Antibody edits against an Aliidiomarina N-acetyltransferase

The target, an N-acetyltransferase from Aliidiomarina (possibly one domain of it): MPVHFRSLTCHDIDALIAIENACFVTDHLGRRSFRRLLQSPSAHLVGLQHQKTHALCAYALMLTRRNSAWWRLYSLAVDPKQQGQGLARILLQHCLQQAQKAAAQGMRLEVNVSNHSALALYYSCGFEVVDLLPQYYSDGADGFRMQLSFHP

The starting antibody Fv, with VH and VL each numbered sequentially: VH: QVQLVQSGAEVKKPGASVKVSCKASGYTFGRLFLSWVRQAPGQGIEWMGWILLQMGITNYAQKVQGRVTMTTDRSTSTAYMDLRSLRSDDTAVYYCARLIKFSSSRSSKKDEMSVWGQGTTVTVSS VL: DVVMTQSPLSLPVTLGQPASISCRSSQSLLAFNGDNRLNWFQQRPGQSPRRLIYKASNLDSGVPDRFSGSGSGTDFTLKISRVEAEDVGFYYCMQESHFAFTFGGGTKVEIK

In silico complex, binder last:
């Protein structure tokens, strides 16, 4: 409620790095990666900004490809100081609405099998496990591939 | 025909451990999330967690976290649930069951069916 | 955690008459794609549970069509159009919305 959605720009890179470093131990997106993604027509970076403080509370990164009707949720991160308020769900539902408005077939993602809170979030939104990804992450951790189809 | 066959009844003292087995037959062991649930006498059903049989990945219910270990043995198509530091309120019938499945455009009827083991009675008494 | 509340706890019915069981969830079970992650189980005396209904309203294979499920979001209902002697037992709702499960407390169906 006290937040609003906005598209992110290169002025947001410091805030994005802060959220990345606070949320992830490995597989960090770095400054150069965010700059490239913010300039790419195949990347969609959406933020949740606190209305009072103007702080970036959360962000999502979605990737598209010309020859695919599936959008890929590459990253969804909430500032740890702002967790427990349902912000991840709010942002995810917004991302799903964007993909649906763009006539996407659905959304796909990969998630660490030990990330129980993310699994719960994605499953409750309608994502289902469609594949096992052994040793998918750089530290050797396993992943699930999940998807949500907009067409039954 | 898919079946889940569990080990026999157990009587234990407080402070001991119990290990219940669940053997899958008539089905390919692998892409199966296997849940363990329990039902105390005259009570409802309590979910304890699941294990993904192919990879041994687990998710435990918070109430039993720290006391339960779920494992698999692929060579025998058998899953195990080990509950430690038993108390009298752990007296229950323990079930293994398929409650989660992979979403697939190539689903078979046996992949979509609910399958439950016959149950294993565990009695904890001093 | 998602809390599942069933009513009534005990349901004495006359053979051939309808029966209705309510289940309420503390959180919405409605997914973005319109599915409700809610299941109904039957447990006959001395038997393992079996699933009757999945996704709130879909009849599982081999389940008689006198059973039906309805509802969305937080409120769900299981109905038996004409109770038969074999329908005696416990009925449980179960949510699966968080990649984990919570069962309702159960409803005992018995013949008057």
């Amino acid at each position: 409620m006290p937040v609003h959605f906005r598209s992110l720009t290169c002025h947001d890179i410091d805030a994005l790095i802060a959220i990345e470093n606070a949320c992830f131990v490995t597989d960090h997106l770095g400054r150069r990666s965010f700059r490239r993604l913010l300039q790419s027509p195949s990347a969609h970076l959406v933020g949740l900004q606190h209305q009072k403080t103007h702080a970036l509370c959360a962000y999502a990164l979605m990737l598209t490809r010309r020859n695919s009707a599936w959008w890929r949720l590459y990253s969804l991160a909430v500032d740890p100081k702002q967790q427990g308020q349902g912000l991840a769900r709010i942002l995810l539902q917004h991302c799903l609405q964007q993909a649906q408005k763009a006539a996407a077939q659905g959304m796909r993602l990969e998630v660490n099998v030990s990330n129980h809170s993310a699994l719960a979030l994605y499953y409750s939104c309608g994502f289902e496990v469609v594949d096992l990804l052994p040793q998918y992450y750089s530290d050797g951790a396993d992943g699930f591939r999940m998807q949500l189809s907009f067409h039954p | 025909q898919v079946q889940l066959v569990q080990s026999g009844a157990e009587v234990k003292k407080p402070g001991a451990s119990v290990k219940v087995s669940c053997k899958a037959s008539g089905y390919t062991f692998g892409r199966l999330f296997l849940s363990w649930v329990r039902q105390a006498p005259g009570q409802g059903i309590e979910w304890m967690g699941w294990i993904l049989l192919q990879m041994g990945i687990t998710n435990y219910a918070q109430k039993v976290q720290g006391r339960v270990t779920m494992t698999t043995d692929r060579s025998t198509s058998t899953a195990y649930m080990d509950l430690r530091s038993l108390r009298s309120d752990d007296t229950a019938v323990y079930y293994c069951a398929r409650l989660i499945k992979f979403s697939s455009s190539r689903s078979s009827k046996k992949d979509e069916m609910s399958v439950w083991g016959q149950g294993t009675t565990v009695t904890v008494s001093s | 955690d998602v809390v599942m509340t069933q009513s009534p706890l005990s349901l004495p019915v006359t053979l051939g008459q309808p029966a209705s069981i309510s289940c309420r969830s503390s959180q919405s079970l409605l997914a973005f794609n319109g599915d409700n992650r809610l299941n109904w189980f039957q447990q006959r005396p001395g038997q393992s549970p079996r699933r009757l209904i999945y996704k709130a309203s879909n009849l599982d294979s081999g389940v008689p069509d006198r059973f039906s499920g309805s509802g969305s979001g937080t409120d769900f209902t299981l109905k038996i159009s004409r109770v038969e002697a074999e329908d005696v037992g416990f009925y449980y709702c179960m949510q699966e919305s968080h990649f984990a499960f919570t069962f309702g407390g159960g409803t005992k169906v018995e013949i008057k």

Every structure and every change in binding described here is computed, not measured.

Are VH p.Ile57Lys and VL p.Phe99Trp together tolerated without loss of affinity?

Prediction: Yes, with affinity about unchanged. In CDR-H2, Lys57 rests against the target's Val113 as isoleucine did, plausibly using its hydrocarbon stem. In CDR-L3, Trp99 keeps phenylalanine's contacts with the target's helical Leu119 and Tyr123 but gives up Val129. The larger ring seems to fit without adding anything, and the starting sequence remains the working design.

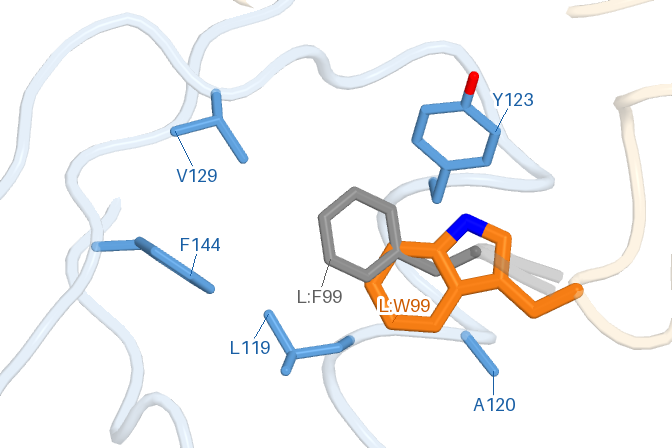
VL p.Phe99Trp near target Leu119, Tyr123 and Val129, with the old side chain gray, the new one orange and target residues blue. Dashes in these pictures mark polar contacts in a single prediction; the text goes by what most predictions agree on, which may be fewer bonds.

Is the variant with VH p.Phe102Asp and p.Ser103Glu a gain, a loss or neutral for binding?

Prediction: A loss. In CDR-H3, Phe102 lies along the target strand from Val129 to Leu132, whereas Asp102 finds no lasting contact. Ser103 hydrogen-bonds to the target's Glu128 and pairs backbones with Val129; Glu103 loses these bonds and brings its negative charge near Glu128. Lost packing and repulsion probably both contribute, and the edits are dropped.

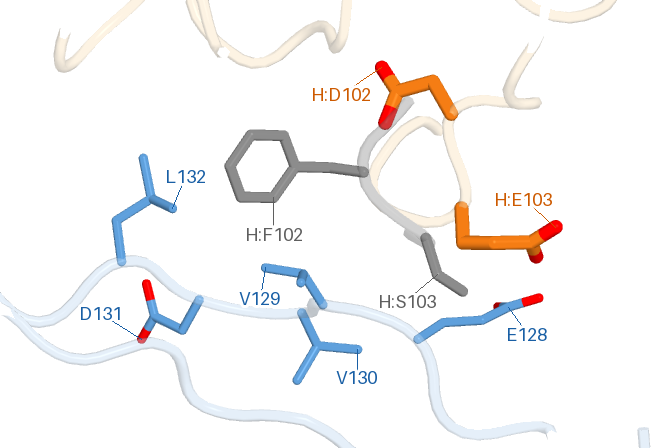
VH p.Phe102Asp and p.Ser103Glu beside the target stretch from Glu128 to Leu132.

How do VH p.Phe33Ser, VL p.Leu30Tyr and VL p.Phe99Gly alter recognition of the target?

Prediction: Recognition worsens greatly, and the modelled complex has no reliable arrangement. The edits remove the CDR-H1 ring that meets the target's Phe144 and the CDR-L3 ring that meets Leu119, Tyr123 and Val129. VL Leu30, in CDR-L1, only grazed target Ser124. Losing the aromatic packing is a likely cause, though the new contacts are unknown. The working design stands.

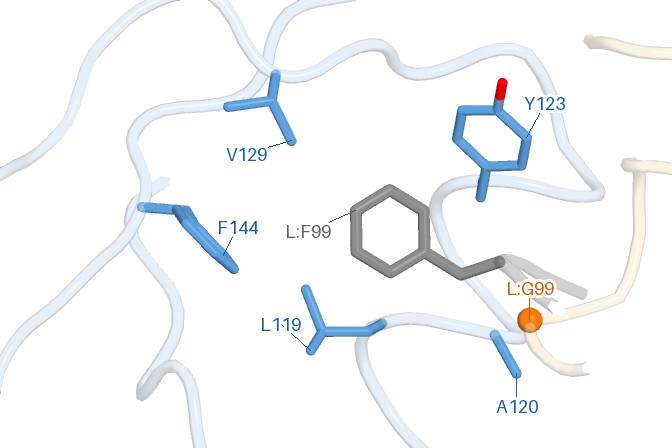
VL p.Phe99Gly, laid onto the earlier design's pose, with target Leu119, Tyr123 and Val129.

If built, would a variant with VL p.Phe32Met, p.Glu96Gln and p.Ser97Tyr outbind the working design?

Prediction: Probably not; it would fall far short. Phe32, in CDR-L1, nestles among the target's Leu96, Gln97, Gln100, Leu148 and Phe150, with a backbone bond to Cys125. Met32 keeps that bond and Leu96, and touches Gln93 and Cys125, but loses the rest. In CDR-L3, Gln96 gains a hydrogen bond to target Tyr123, while Tyr97 leans on Ser124 in place of serine's backbone bond. A flexible chain may fill the Phe32 site less well than a ring. None of the edits is kept.

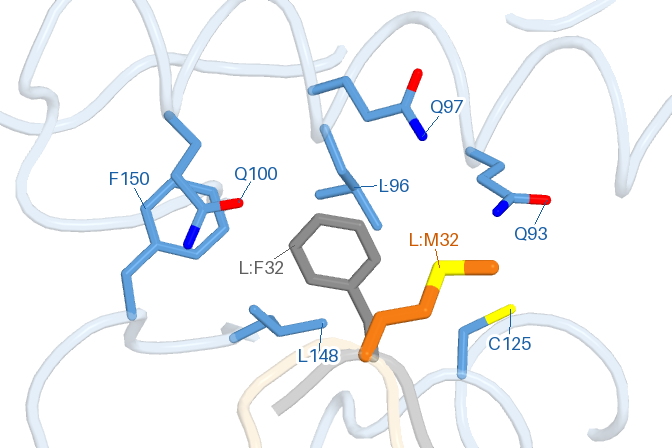
VL p.Phe32Met among target Gln93, Leu96, Gln100 and Phe150.

Is combining VH p.Arg31Met with VL p.Phe32Trp and p.Ser97His neutral for binding?

Prediction: No, it is strongly detrimental. VH Met31, in CDR-H1, reaches the target's Leu132, where arginine only brushed Val130. VL Trp32 holds on to target Leu96 and Phe150 but loses Gln97, Gln100 and Leu148, and its backbone bond shifts from Cys125 to Ser124. VL His97 touches Ser124 without serine's backbone bond. The bulkier ring may seat the loop differently, though its share of the loss is uncertain. The set is discarded.

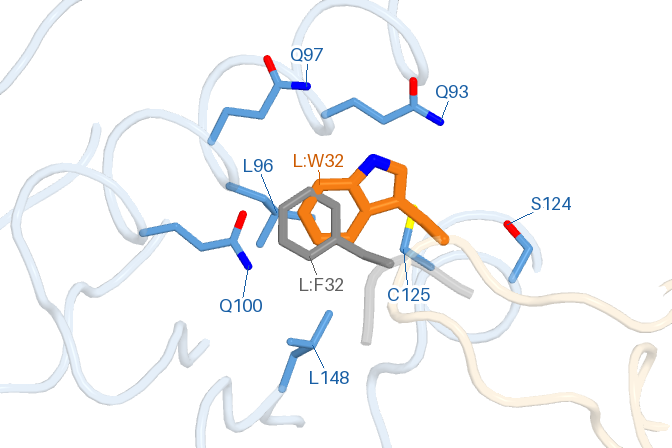
VL p.Phe32Trp with target Leu96, Ser124, Cys125 and Leu148.

Can the antibody take VH p.Phe33Trp, VL p.Phe32Gly and VL p.Phe99Met without losing affinity?

Prediction: No, affinity drops sharply. VH Trp33 adds target Val129 to the existing Phe144 contact. VL Gly32, lacking a side chain, retains only the backbone bond to Cys125, and VL Met99 keeps Leu119 but loses Tyr123 and Val129. The extra VH contact apparently cannot offset the lost VL packing, so the working design is unchanged.

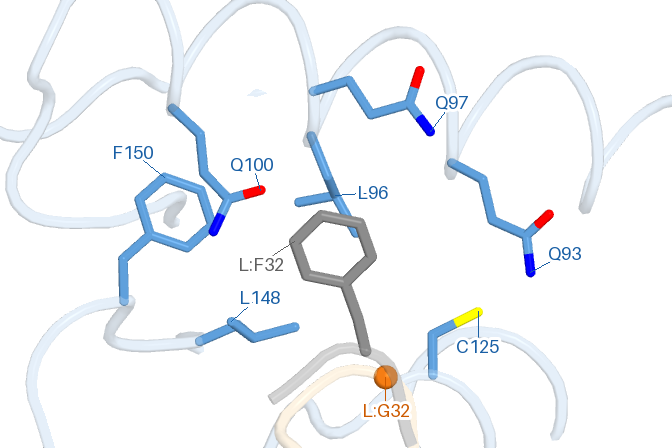
VL p.Phe32Gly with target Leu96, Cys125, Leu148 and Phe150.

Do VH p.Arg106Gly and VL p.Glu96Ser amount to a gain, a loss or no change in binding?

Prediction: A gain. VH position 106, in CDR-H3, has no persistent target contact with either residue. VL Glu96 lay against the target's Tyr123, whereas Ser96 hydrogen-bonds to it through its own backbone. VL Phe101 now meets Tyr123 too, VL Phe99 reaches Ala120 and VH Phe33 reaches Val129, although VL Ser97 loses its bond to Ser124. A small, uncharged residue may let CDR-L3 settle around the tyrosine, but the glycine could also help indirectly. Both edits enter the working design.

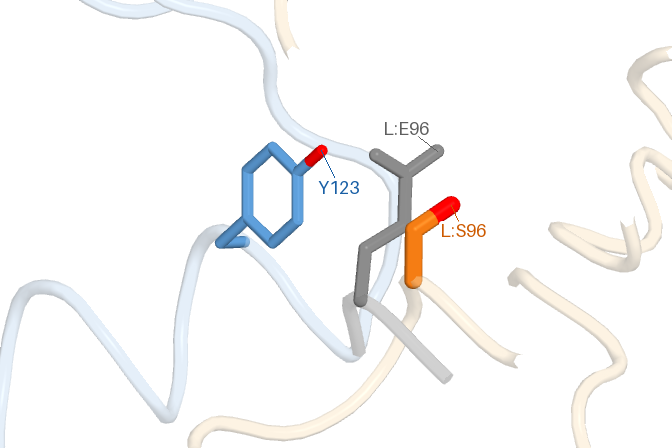
VL p.Glu96Ser next to target Tyr123.

What do VL p.Lys55Tyr, p.Ser97Val and p.Phe99Tyr do to recognition of the target?

Prediction: Recognition becomes much poorer. In the working design, Lys55 of CDR-L2 forms a salt bridge with the target's Glu128, which neutral tyrosine cannot replace. Val97 sits more snugly against target Ser124 than serine did, but Tyr99 leaves Tyr123 and merely skims Ala120. VL Arg37 also loses its bonds to Glu128 and the Phe127 backbone. Weaker charge pairing and looser ring packing could each matter, and the edits are set aside.

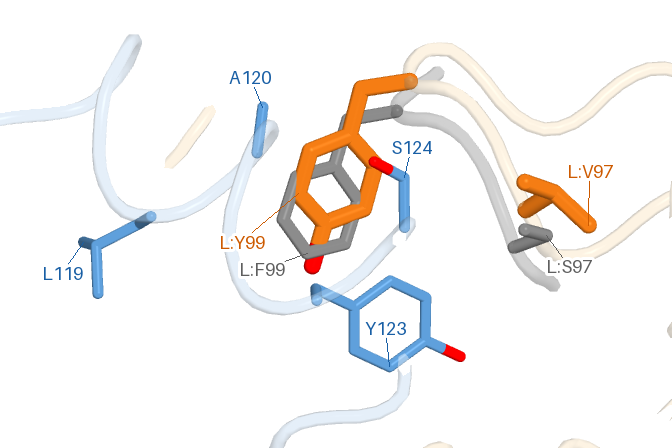
VL p.Phe99Tyr and p.Ser97Val near target Ala120, Tyr123 and Ser124.

Would a variant carrying VH p.Arg31Pro and VL p.Phe32Tyr beat the working design at binding?

Prediction: Probably not; they would be about even. VH position 31 trades a salt bridge with the target's Asp131, seen in the current model, for packing against Leu132. VL Tyr32 preserves all of phenylalanine's contacts and adds hydrogen bonds to target Gln100 and the Gln97 backbone, while VL Arg37 loses its bridge to Glu128. The site appears to accept a ring of the same shape, but the pair brings no net benefit and is not adopted.

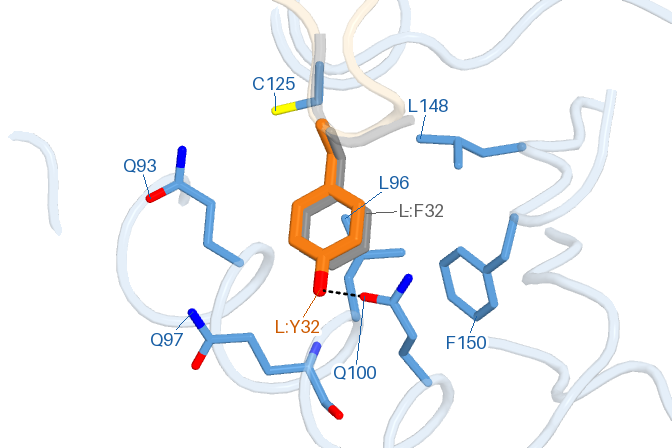
VL p.Phe32Tyr with target Leu96, Gln97, Gln100 and Phe150.

Is the pairing of VH p.Phe102His and VL p.Phe32Asn a neutral change for binding?

Prediction: No, it is very harmful. VH Phe102 covered the target's Val129 and Leu132, while His102 hardly reaches Val129. VL Asn32 keeps only target Leu96 and the Cys125 backbone bond, and VH Phe33 comes away from Phe144. Smaller, more polar side chains likely cover these hydrophobic patches poorly. Both phenylalanines stay.

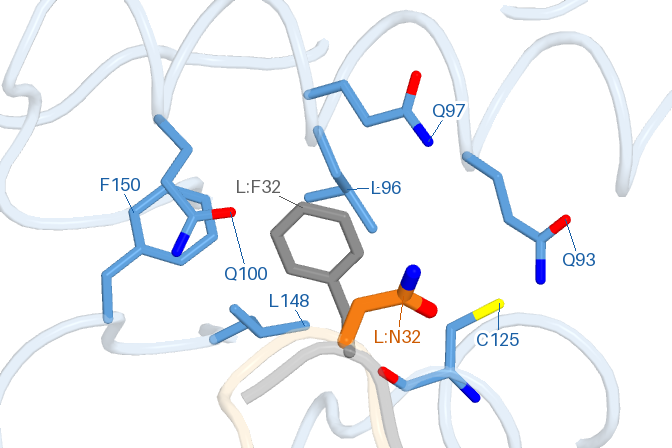
VL p.Phe32Asn with target Leu96, Cys125, Leu148 and Phe150.

Is affinity preserved with VH p.Ser103Asn, VL p.Arg37Lys and VL p.Phe99Tyr?

Prediction: No, much of it is lost. VH Asn103 gives up serine's bonds to the target's Glu128 and Val129. VL Arg37, in CDR-L1, bonded to the backbone of target Tyr123 and Phe127 and paired with Glu128; Lys37 only glances off Tyr123. VL Tyr99 again loses its firm packing. Lysine keeps the charge but lacks arginine's broad hydrogen-bonding head, which may explain part of the drop. The working design carries on without these edits.

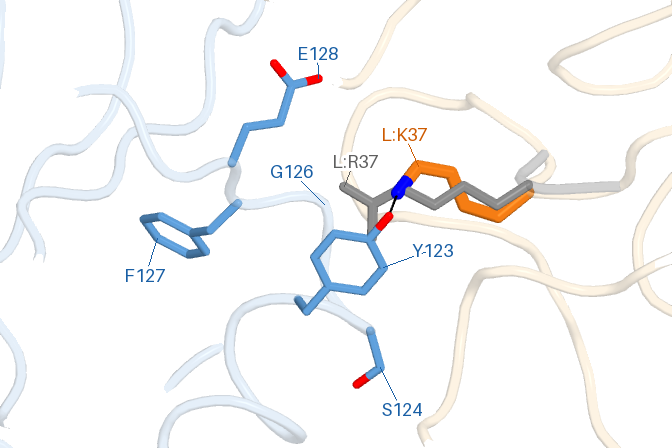
VL p.Arg37Lys near target Tyr123, Phe127 and Glu128.

Should VH p.Phe33Tyr, VH p.Thr58Lys and VL p.Phe32Ile together be labelled gain, loss or neutral?

Prediction: A large loss, with no dependable placement on the target. VH Phe33 had contacted the target's Val129 and Phe144, and VH Thr58, in CDR-H2, had scarcely met His116. A hydroxyl may be unwelcome on that nonpolar patch, and branched isoleucine may be a poor substitute for the VL Phe32 ring, but there are no trustworthy new contacts to test either idea. The edits are left behind.

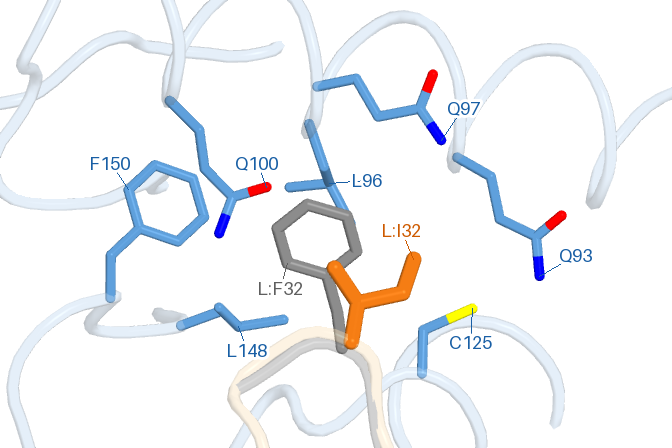
VL p.Phe32Ile with target Leu96, Gln100, Leu148 and Phe150.

How does recognition change with VL p.Ala31Glu and p.Phe101Ser?

Prediction: It worsens severely, again leaving the bound position uncertain. Ala31, in CDR-L1, sat at the edge of the target's Ser124, Cys125 and Gly126, and Phe101, in CDR-L3, pressed on Tyr123. Glutamate may put a charge too near the end of the target helix, while serine removes a ring from beside the tyrosine. Either could be responsible, and neither is retained.

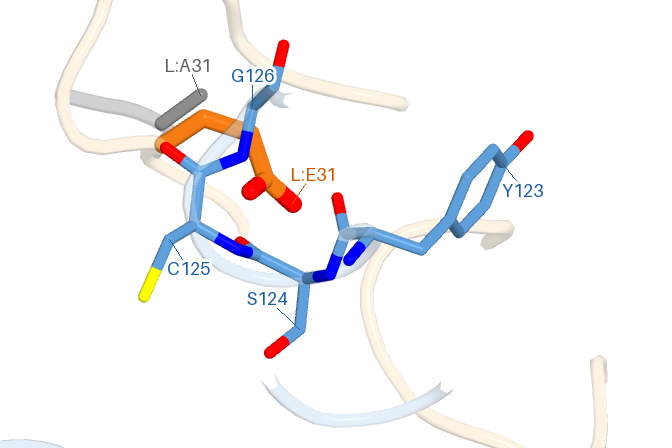
VL p.Ala31Glu, laid onto the earlier design's pose, beside target Tyr123 to Gly126.

Assuming it were made, would a variant with VH p.Ser108Thr, VL p.Ala31Val and VL p.Asp35Ile bind better than the working design?

Prediction: Most likely, yes. VH position 108, in CDR-H3, makes no sustained contact before or after. VL Val31 packs against the target's Cys125 and Gly126, which alanine only approached, and VL Ile35 reaches Pro152, where aspartate had no stable partner. Between them, VL Asn33 gains contact with Pro152 and a hydrogen bond to the Ser149 backbone. Broader nonpolar contact from CDR-L1 plausibly explains the gain, though no edit is tested alone. All three are carried forward.

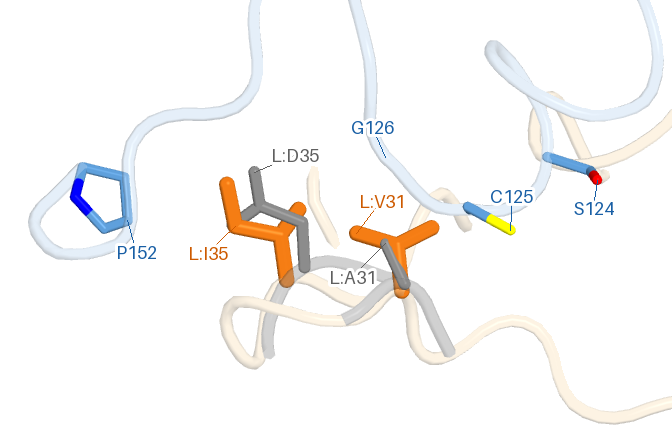
VL p.Ala31Val and p.Asp35Ile with target Cys125, Gly126 and Pro152.

This round gives the best design overall, predicted to bind better than the start and with a confidently modelled interface. It carries VH p.Arg106Gly and p.Ser108Thr, and VL p.Ala31Val, p.Asp35Ile and p.Glu96Ser.

Its sequence: VH: QVQLVQSGAEVKKPGASVKVSCKASGYTFGRLFLSWVRQAPGQGIEWMGWILLQMGITNYAQKVQGRVTMTTDRSTSTAYMDLRSLRSDDTAVYYCARLIKFSSSGSTKKDEMSVWGQGTTVTVSS VL: DVVMTQSPLSLPVTLGQPASISCRSSQSLLVFNGINRLNWFQQRPGQSPRRLIYKASNLDSGVPDRFSGSGSGTDFTLKISRVEAEDVGFYYCMQSSHFAFTFGGGTKVEIK

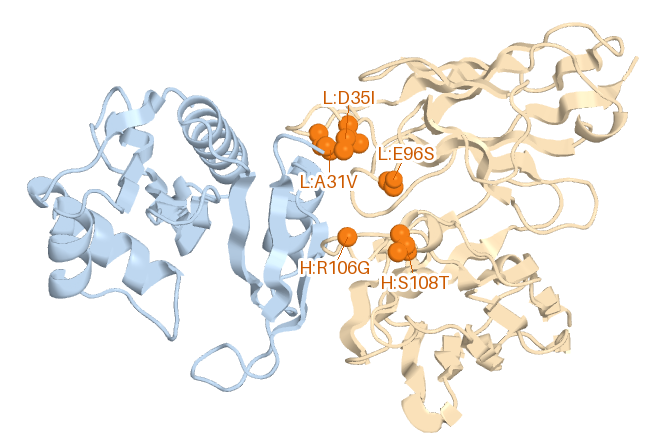
The final complex, with the target pale blue, the antibody pale orange and side chains that differ from the start as orange spheres.

What does this target want from a binder? Bearing in mind that edits always came in groups, the predictions favor aromatic packing supported by hydrogen bonds. VL 32 suits phenylalanine or tyrosine between the target's Leu96 and Phe150. Around target Tyr123, they favor phenylalanine at VL 99 (tryptophan appears tolerated) and VL 101, a small serine at VL 96, and arginine at VL 37 to bond with the target backbone. Along the target's strands, they favor phenylalanines at VH 33 and 102 against Val129, Leu132 and Phe144, and serine at VH 103 beside Glu128. Branched nonpolar residues at VL 31 and 35 extend the interface toward target Cys125 and Pro152.

The predictions argue against exchanging these rings for small, polar or flexible side chains, and against adding negative charge near target Glu128 or Cys125. Even seemingly mild swaps, such as tyrosine at VL 99 or VH 33 and lysine at VL 37, appear only in variants predicted to bind far worse.